A binder for this site on a DUF4154 domain-containing protein from the Bacteroidota/Chlorobiota group had to reconcile two kinds of chemistry. The target's helices presented aliphatic and aromatic side chains, which tend to favor burial, close beside lysines and an arginine, whose charges need water or a polar partner. All structures and binding outcomes described here were computed predictions, not experimental measurements.

Target sequence: MKKYITLTLIGILFSFVAKAQLGDYKSHTVYVYNFTKYIQWPAAYQSGDFVIAVYGTSPITAQLRNATANKTVGSQKIVVKQYKALANIENPHILFIPNPQSANLAAIKQKLQGKSTLIVTEKNGLAKQGSHINFILRDGKWKIEMNNPLVDASGLKVSSQLSRIAIPVR

Starting sequence of the 67-residue minibinder: DDDDDDDDDDDIEALIAGLSPEARAELDFALDLLDAGVSLDEVLDDVEKFDNPDVPTFKRIVEKYAQ

In the starting model, the binder's second helix laid F29 against target Y31, N34, Y38 and I165, while its third helix reached target K141, K143 and R164. Each design was compared with the template, meaning the best design up to that point, and was made from it.

Design 1 combined the replacements A25V and L33V in the binder's second helix. The backbone of A25 had hydrogen-bonded to target Y38, and L33 had rested against target V30 and Y31. The modelled interaction got weaker. No reliable binding pose emerged, so new contacts could not be assigned. Valine branches close to the backbone and suits helices less well than either original residue, but the pair did not separate the two effects.

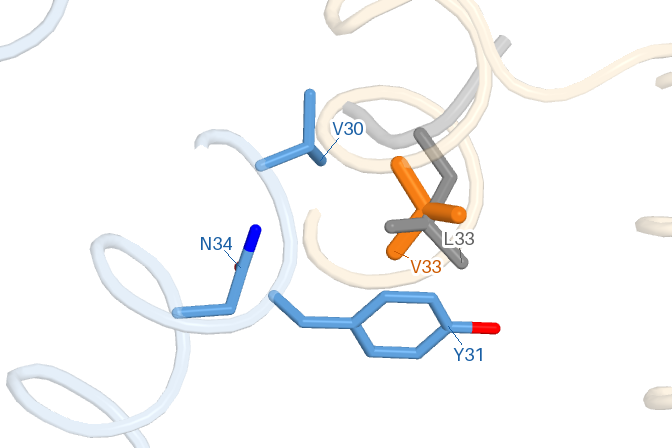
L33V laid onto the template's pose near target V30, Y31 and N34, with the old side chain gray, the new one orange and target residues blue. Here and below, any dashes link polar atoms that lie close in one sampled model; the discussion ignores those that don't recur across predictions.

Design 2 carried L33Q alone, changing the leucine that lay on target V30 and Y31. The result was a weaker modelled interaction, without a dependable pose. Glutamine has comparable length but ends in a polar amide, which was probably a poor match for this nonpolar patch.

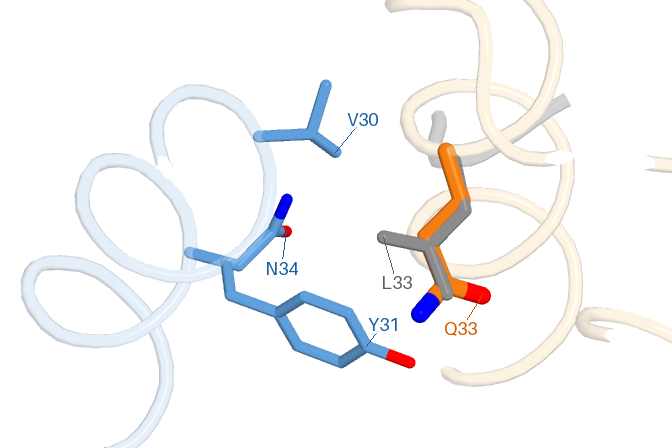
L33Q laid onto the template's pose, with target V30, Y31 and N34.

In design 3, A36K was paired with D46E. Binder A36 had touched target V30, while D46, in the third helix, had hydrogen-bonded to target Y31 and contacted I165. The modelled interaction weakened, and the binder's placement became uncertain. A lysine may have been awkward near the target's positive charges, or the longer acid may have fitted poorly beside Y31; neither was tested alone.

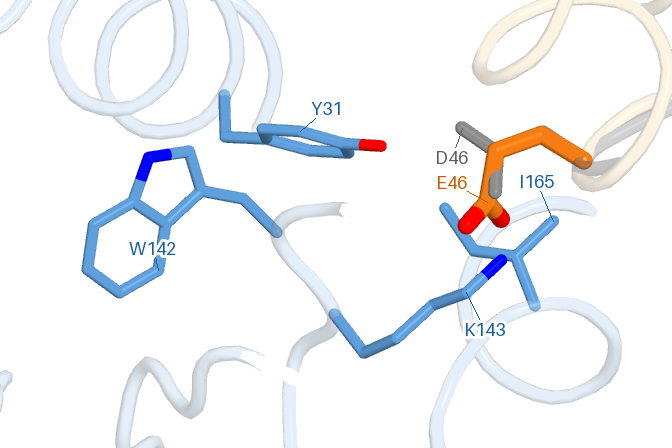
D46E laid onto the template's pose, with target Y31, W142, K143 and I165.

Design 4 introduced D32M and K49G. Binder D32 had formed a salt bridge with target K37, and K49 had lain against target I165, close to the like charge of K143. Together they weakened the modelled interaction and left no trustworthy pose. Any relief of repulsion may have been outweighed by losing the salt bridge and the I165 contact, or by placing flexible glycine in a helix.

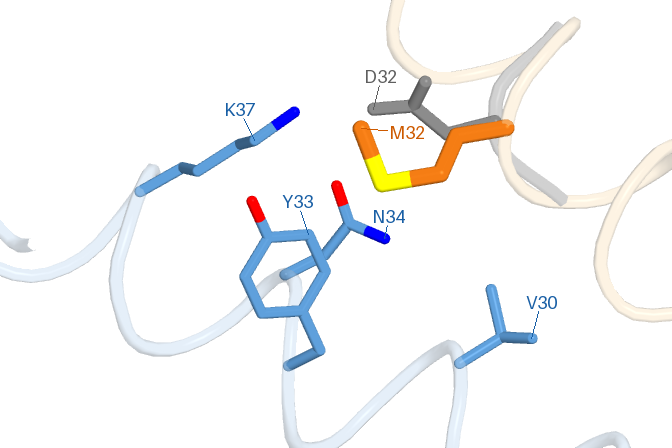
D32M laid onto the template's pose, with target V30, Y33, N34 and K37.

Design 5 isolated L33V at the binder's contact with target V30 and Y31. Here too the modelled interaction was weaker, and the pose was unresolved. This replacement was therefore sufficient for a loss without A25V. Since valine is also nonpolar, leucine's reach or helical preference seemed to matter as well.

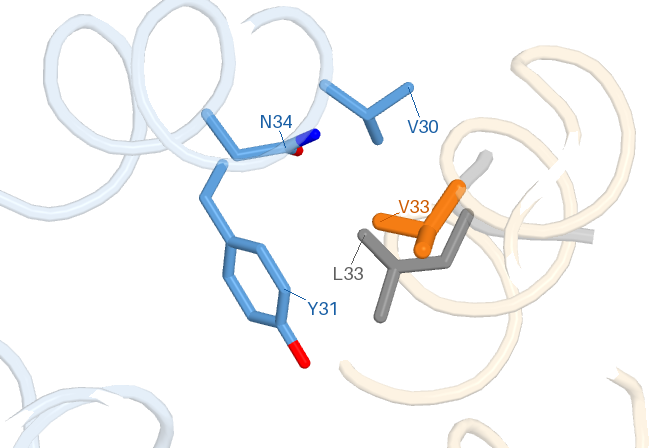
L33V on its own, laid onto the template's pose beside target V30, Y31 and N34.

Design 6 made the replacement F50I in the third helix, where the phenylalanine had contacted target I165 and its backbone had hydrogen-bonded to target R164. The modelled interaction stayed about as strong, and the template was retained. The binder adopted a different pose, however, in which I50 had no consistent target contact. The tie thus did not show that isoleucine could fill the ring's role.

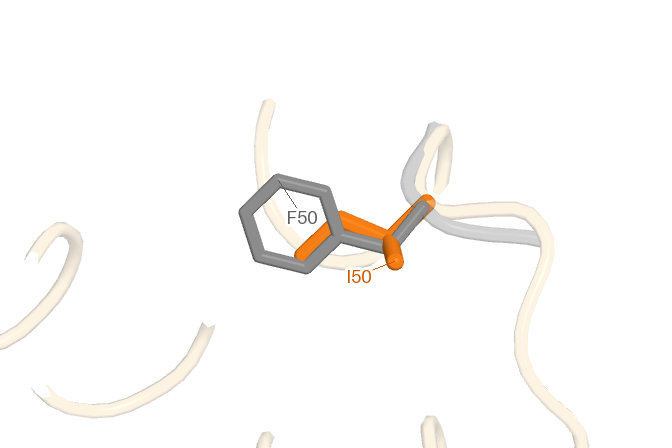
F50I, with the old binder laid onto the new pose and no target residue near enough to draw.

Design 7 placed D54G in the fourth helix, at an aspartate with no persistent contact with the target. A weaker modelled interaction followed, with no well-defined pose. The contacts did not explain this, although glycine might have loosened the binder's fold.

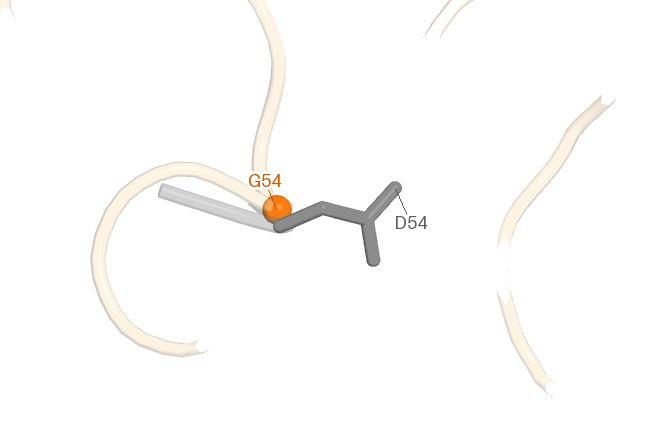
D54G laid onto the template's pose, with no target residue within drawing range.

Design 8 shortened an acid in the second helix through E26D. The glutamate had leaned on target Q161 and formed a salt bridge with target R164. The modelled interaction became much stronger, and this design became the template. D26 gave up the salt bridge but stayed against Q161 and hydrogen-bonded to both Q161 and target Y38. Elsewhere, binder D32, A36 and F50 gained contacts with target V30, K26 and Q161, respectively. Binder V38 and D45 lost their packing against target S27 and K141, and binder E42 lost its hydrogen bond to the target's W142 backbone. The shorter side chain apparently held its carboxylate at a better distance for the two hydrogen bonds and let the helix settle differently.

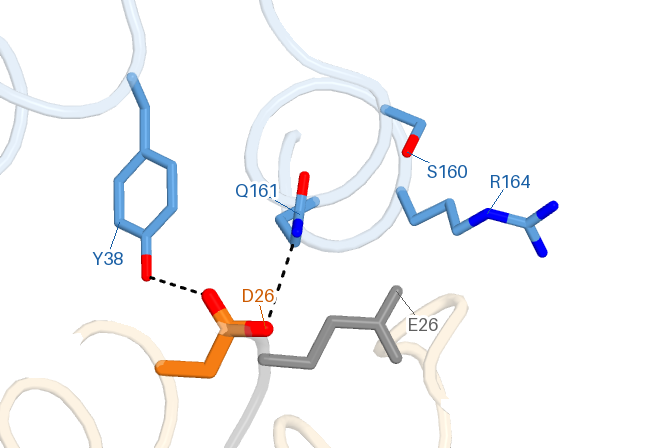
E26D with target Y38, S160, Q161 and R164.

Design 9 added A25K at the neighboring position, where alanine now only grazed target K37 and Y38. This strengthened the modelled interaction, and K25 was carried forward with D26. The lysine lay against both target residues. Despite the like charge of K37, its methylene chain probably supplied a contact surface that alanine lacked, while its amino group could remain in water.

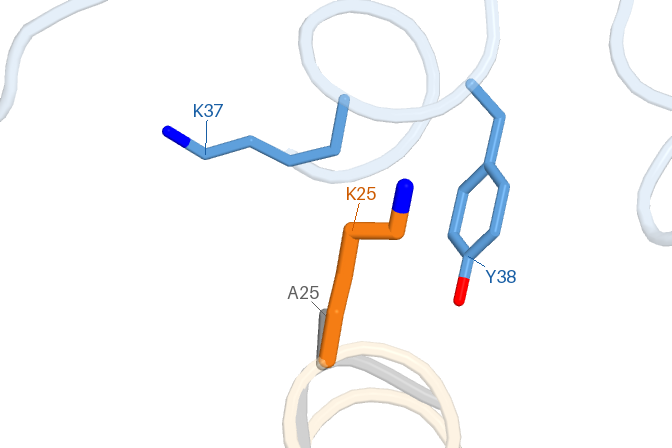
A25K with target K37 and Y38.

Design 10 combined D26W and L33M. Binder D26 had hydrogen-bonded to target Y38 and Q161, and L33 had covered target V30 and Y31. The modelled interaction was far weaker. M33 kept the leucine's partners, whereas W26 lay against target Q161 and R164 without the hydrogen bonds. The pose shifted: binder D46 gained a salt bridge with target K143, but binder K25, D32 and A36 lost contacts with target K37, V30 and K26, respectively. Exchanging a small hydrogen-bond acceptor for a bulky ring was a plausible cause, though methionine may have contributed.

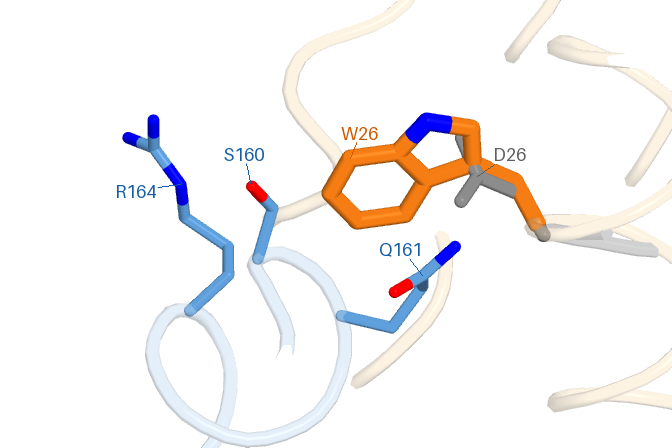
D26W near target S160, Q161 and R164, with the old binder laid onto the new pose.

Design 11 changed the third helix with D46S and F50Y. Binder D46 had engaged target Y31 and I165, while F50 had contacted target Q161 and I165 and made a backbone hydrogen bond to R164. The modelled interaction weakened sharply, and no credible pose remained. Serine may have left too little side chain against I165, and the tyrosine hydroxyl may have been hard to accommodate, but their shares were unknown.

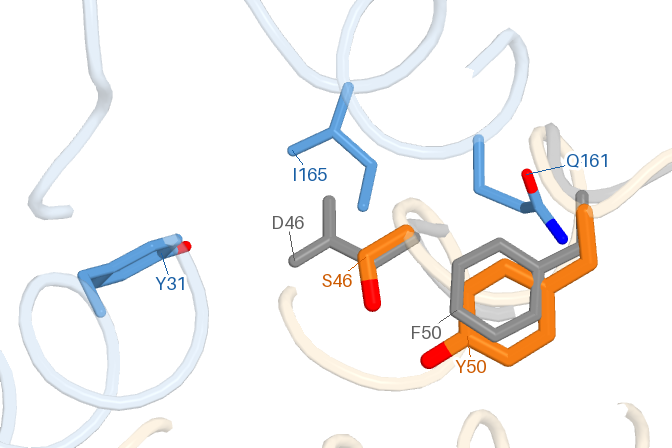
F50Y and D46S laid onto the template's pose, with target Y31, Q161 and I165.

Design 12 enlarged the leucine on target V30 and Y31 through L33F. A much weaker modelled interaction resulted. F33 left V30 and contacted target Y31, N34 and Y38 in a shifted pose. Binder F29 gained target Q161 and L162, and D26 formed a salt bridge with target R164 but lost its hydrogen bond to Y38. Binder K25 came away from target K37 and Y38. The ring seemed too bulky for the leucine's place, displacing the helix from the contacts gained earlier.

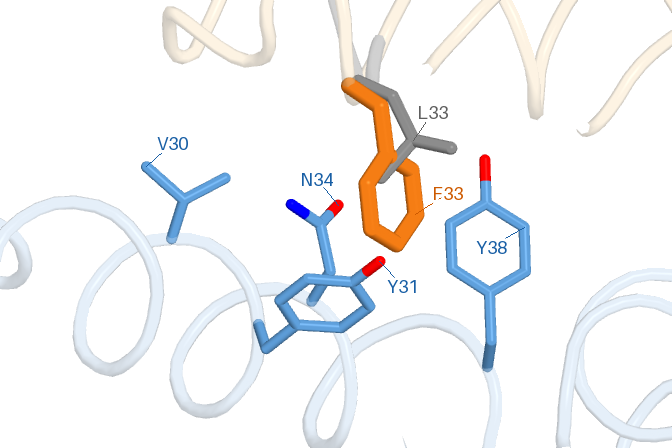
L33F near target V30, Y31, N34 and Y38, with the old binder laid onto the new pose.

Design 13 reversed a charge in the first helix with E13K, at a residue that had no steady partner on the target. The modelled interaction was essentially unchanged, and the replacement was not kept. K13 likewise stayed clear of the target, which probably explained the tolerance.

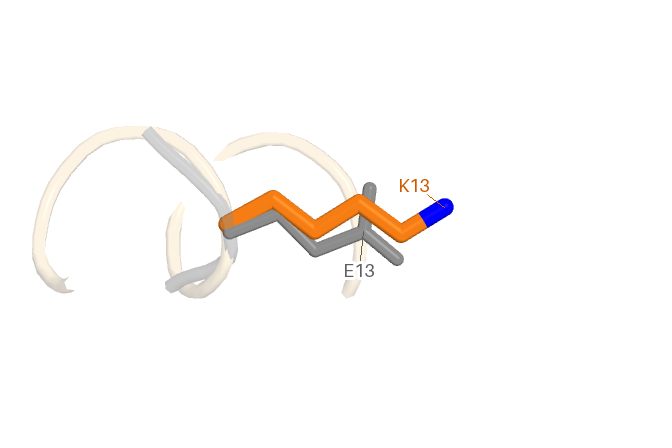
E13K, with no target residue close enough to show.

Design 14 made the replacement V38T in the loop after the second helix, where valine brushed target S27. It left the modelled interaction at about the same strength, so the template stood. Threonine, similar in shape, touched S27 just as lightly, suggesting that polarity mattered little at this edge.

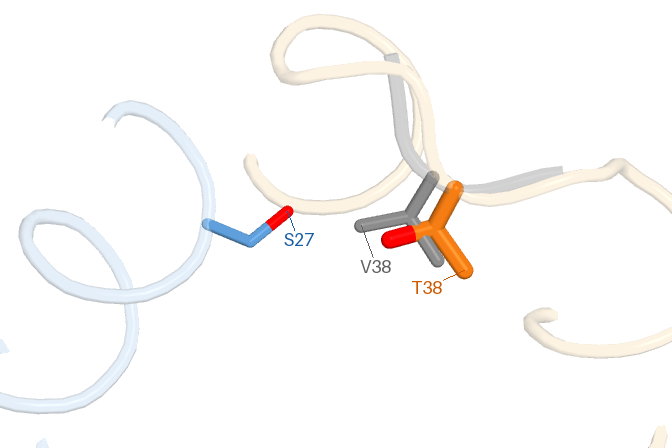
V38T with target S27.

Design 15 paired K25R with L33V. Binder K25 had lain along target K37 and Y38, and L33 against target V30 and Y31. The modelled interaction got far weaker. R25 preserved the lysine's contacts and added a backbone hydrogen bond to Y38, but V33 lost Y31 and scarcely reached V30. Given the loss with L33V alone in design 5, valine was the likelier cause, although arginine was not tested separately.

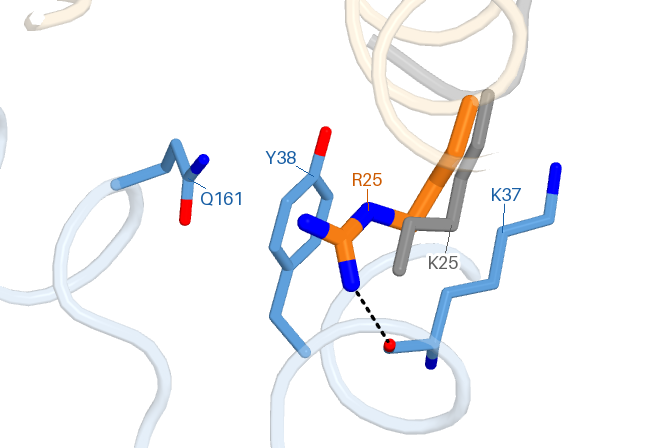
K25R with target K37, Y38 and Q161.

Design 16 carried D46I, removing the acid that had hydrogen-bonded to target Y31 and touched I165. A large weakening of the modelled interaction followed, and the binder could not be placed reliably. Isoleucine could not make that side-chain hydrogen bond, and its branching near the backbone may have prevented a compensating fit within the helix.

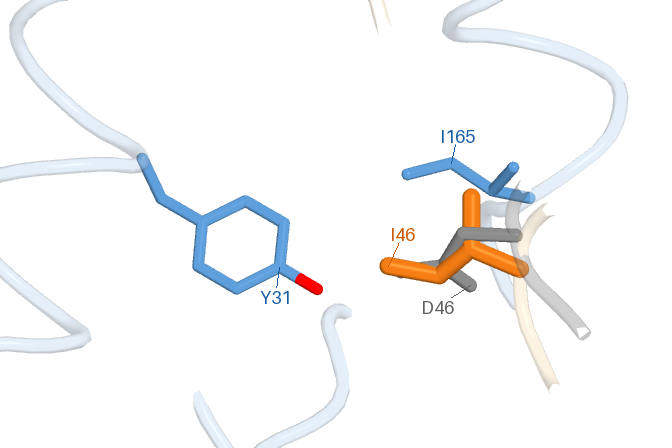
D46I laid onto the template's pose, with target Y31 and I165.

Design 17 combined K25W with the loop replacement S39V. Binder K25 had contacted target K37 and Y38, while S39 had only skimmed target K141. The modelled interaction came out weaker. W25 stayed against K37 and made a backbone hydrogen bond to Y38 but no longer packed against it, and V39 gained contact with K141. The rigid ring may have fitted less well than lysine, or the loop may have preferred serine.

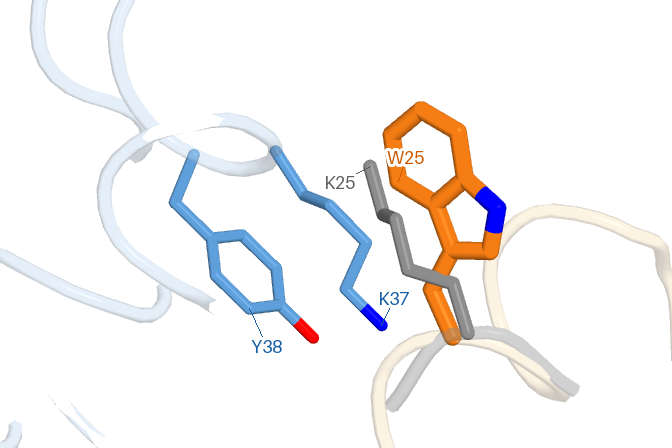
K25W with target K37 and Y38.

Design 18 joined D9V and D46L. Binder D9, in the first helix, had no lasting target contact, while D46 had hydrogen-bonded to target Y31 and touched I165. The modelled interaction got stronger, and both replacements were kept. V9 remained away from the target, and L46 lay against I165 without the hydrogen bond. Leucine branches farther from the backbone than isoleucine and suits helices better, which could explain their opposite results. Its contact made it the likelier contributor, but an effect of D9V was not excluded.

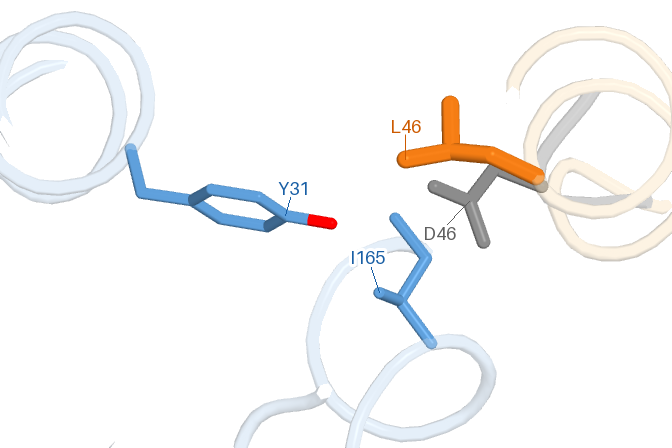
D46L with target Y31 and I165.

Design 18 was the best overall, carrying D9V, A25K, E26D and D46L. Its modelled interaction was far stronger than that of the starting design, and its interface was predicted with confidence.

Final sequence: DDDDDDDDVDDIEALIAGLSPEARKDLDFALDLLDAGVSLDEVLDLVEKFDNPDVPTFKRIVEKYAQ

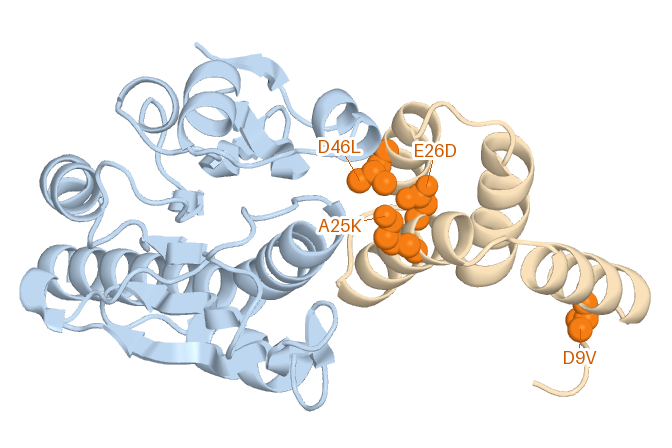
The final complex, with the target pale blue, the binder pale orange and side chains that differ from the start as orange spheres.

The predictions favored an interface built around the binder's second helix. Position 26 called for a short acid that hydrogen-bonded to target Y38 and Q161, and position 25 for a long, flexible side chain such as lysine against target K37 and Y38. Binder F29, which was never varied, covered target V30, Y31, N34 and Y38. Position 33 was best served by leucine on target V30 and Y31, flanked by binder D32 on target V30 and A36 on target K26. In the third helix, the favored design grouped L46, K49 and F50 around target I165, with binder E42 against target K141 and the following loop's D51 in a salt bridge with target R164.

The predictions disfavored polar, shorter or aromatic replacements at position 33, isoleucine at 46 and glycine at 54. Tryptophan at 25 or 26, serine or glutamate at 46, tyrosine at 50 and glycine at 49 also appeared in designs with weaker modelled interactions, though only alongside other replacements. Overall, side-chain length and shape appeared to count for more than additional bulk or a salt bridge to every nearby positive charge.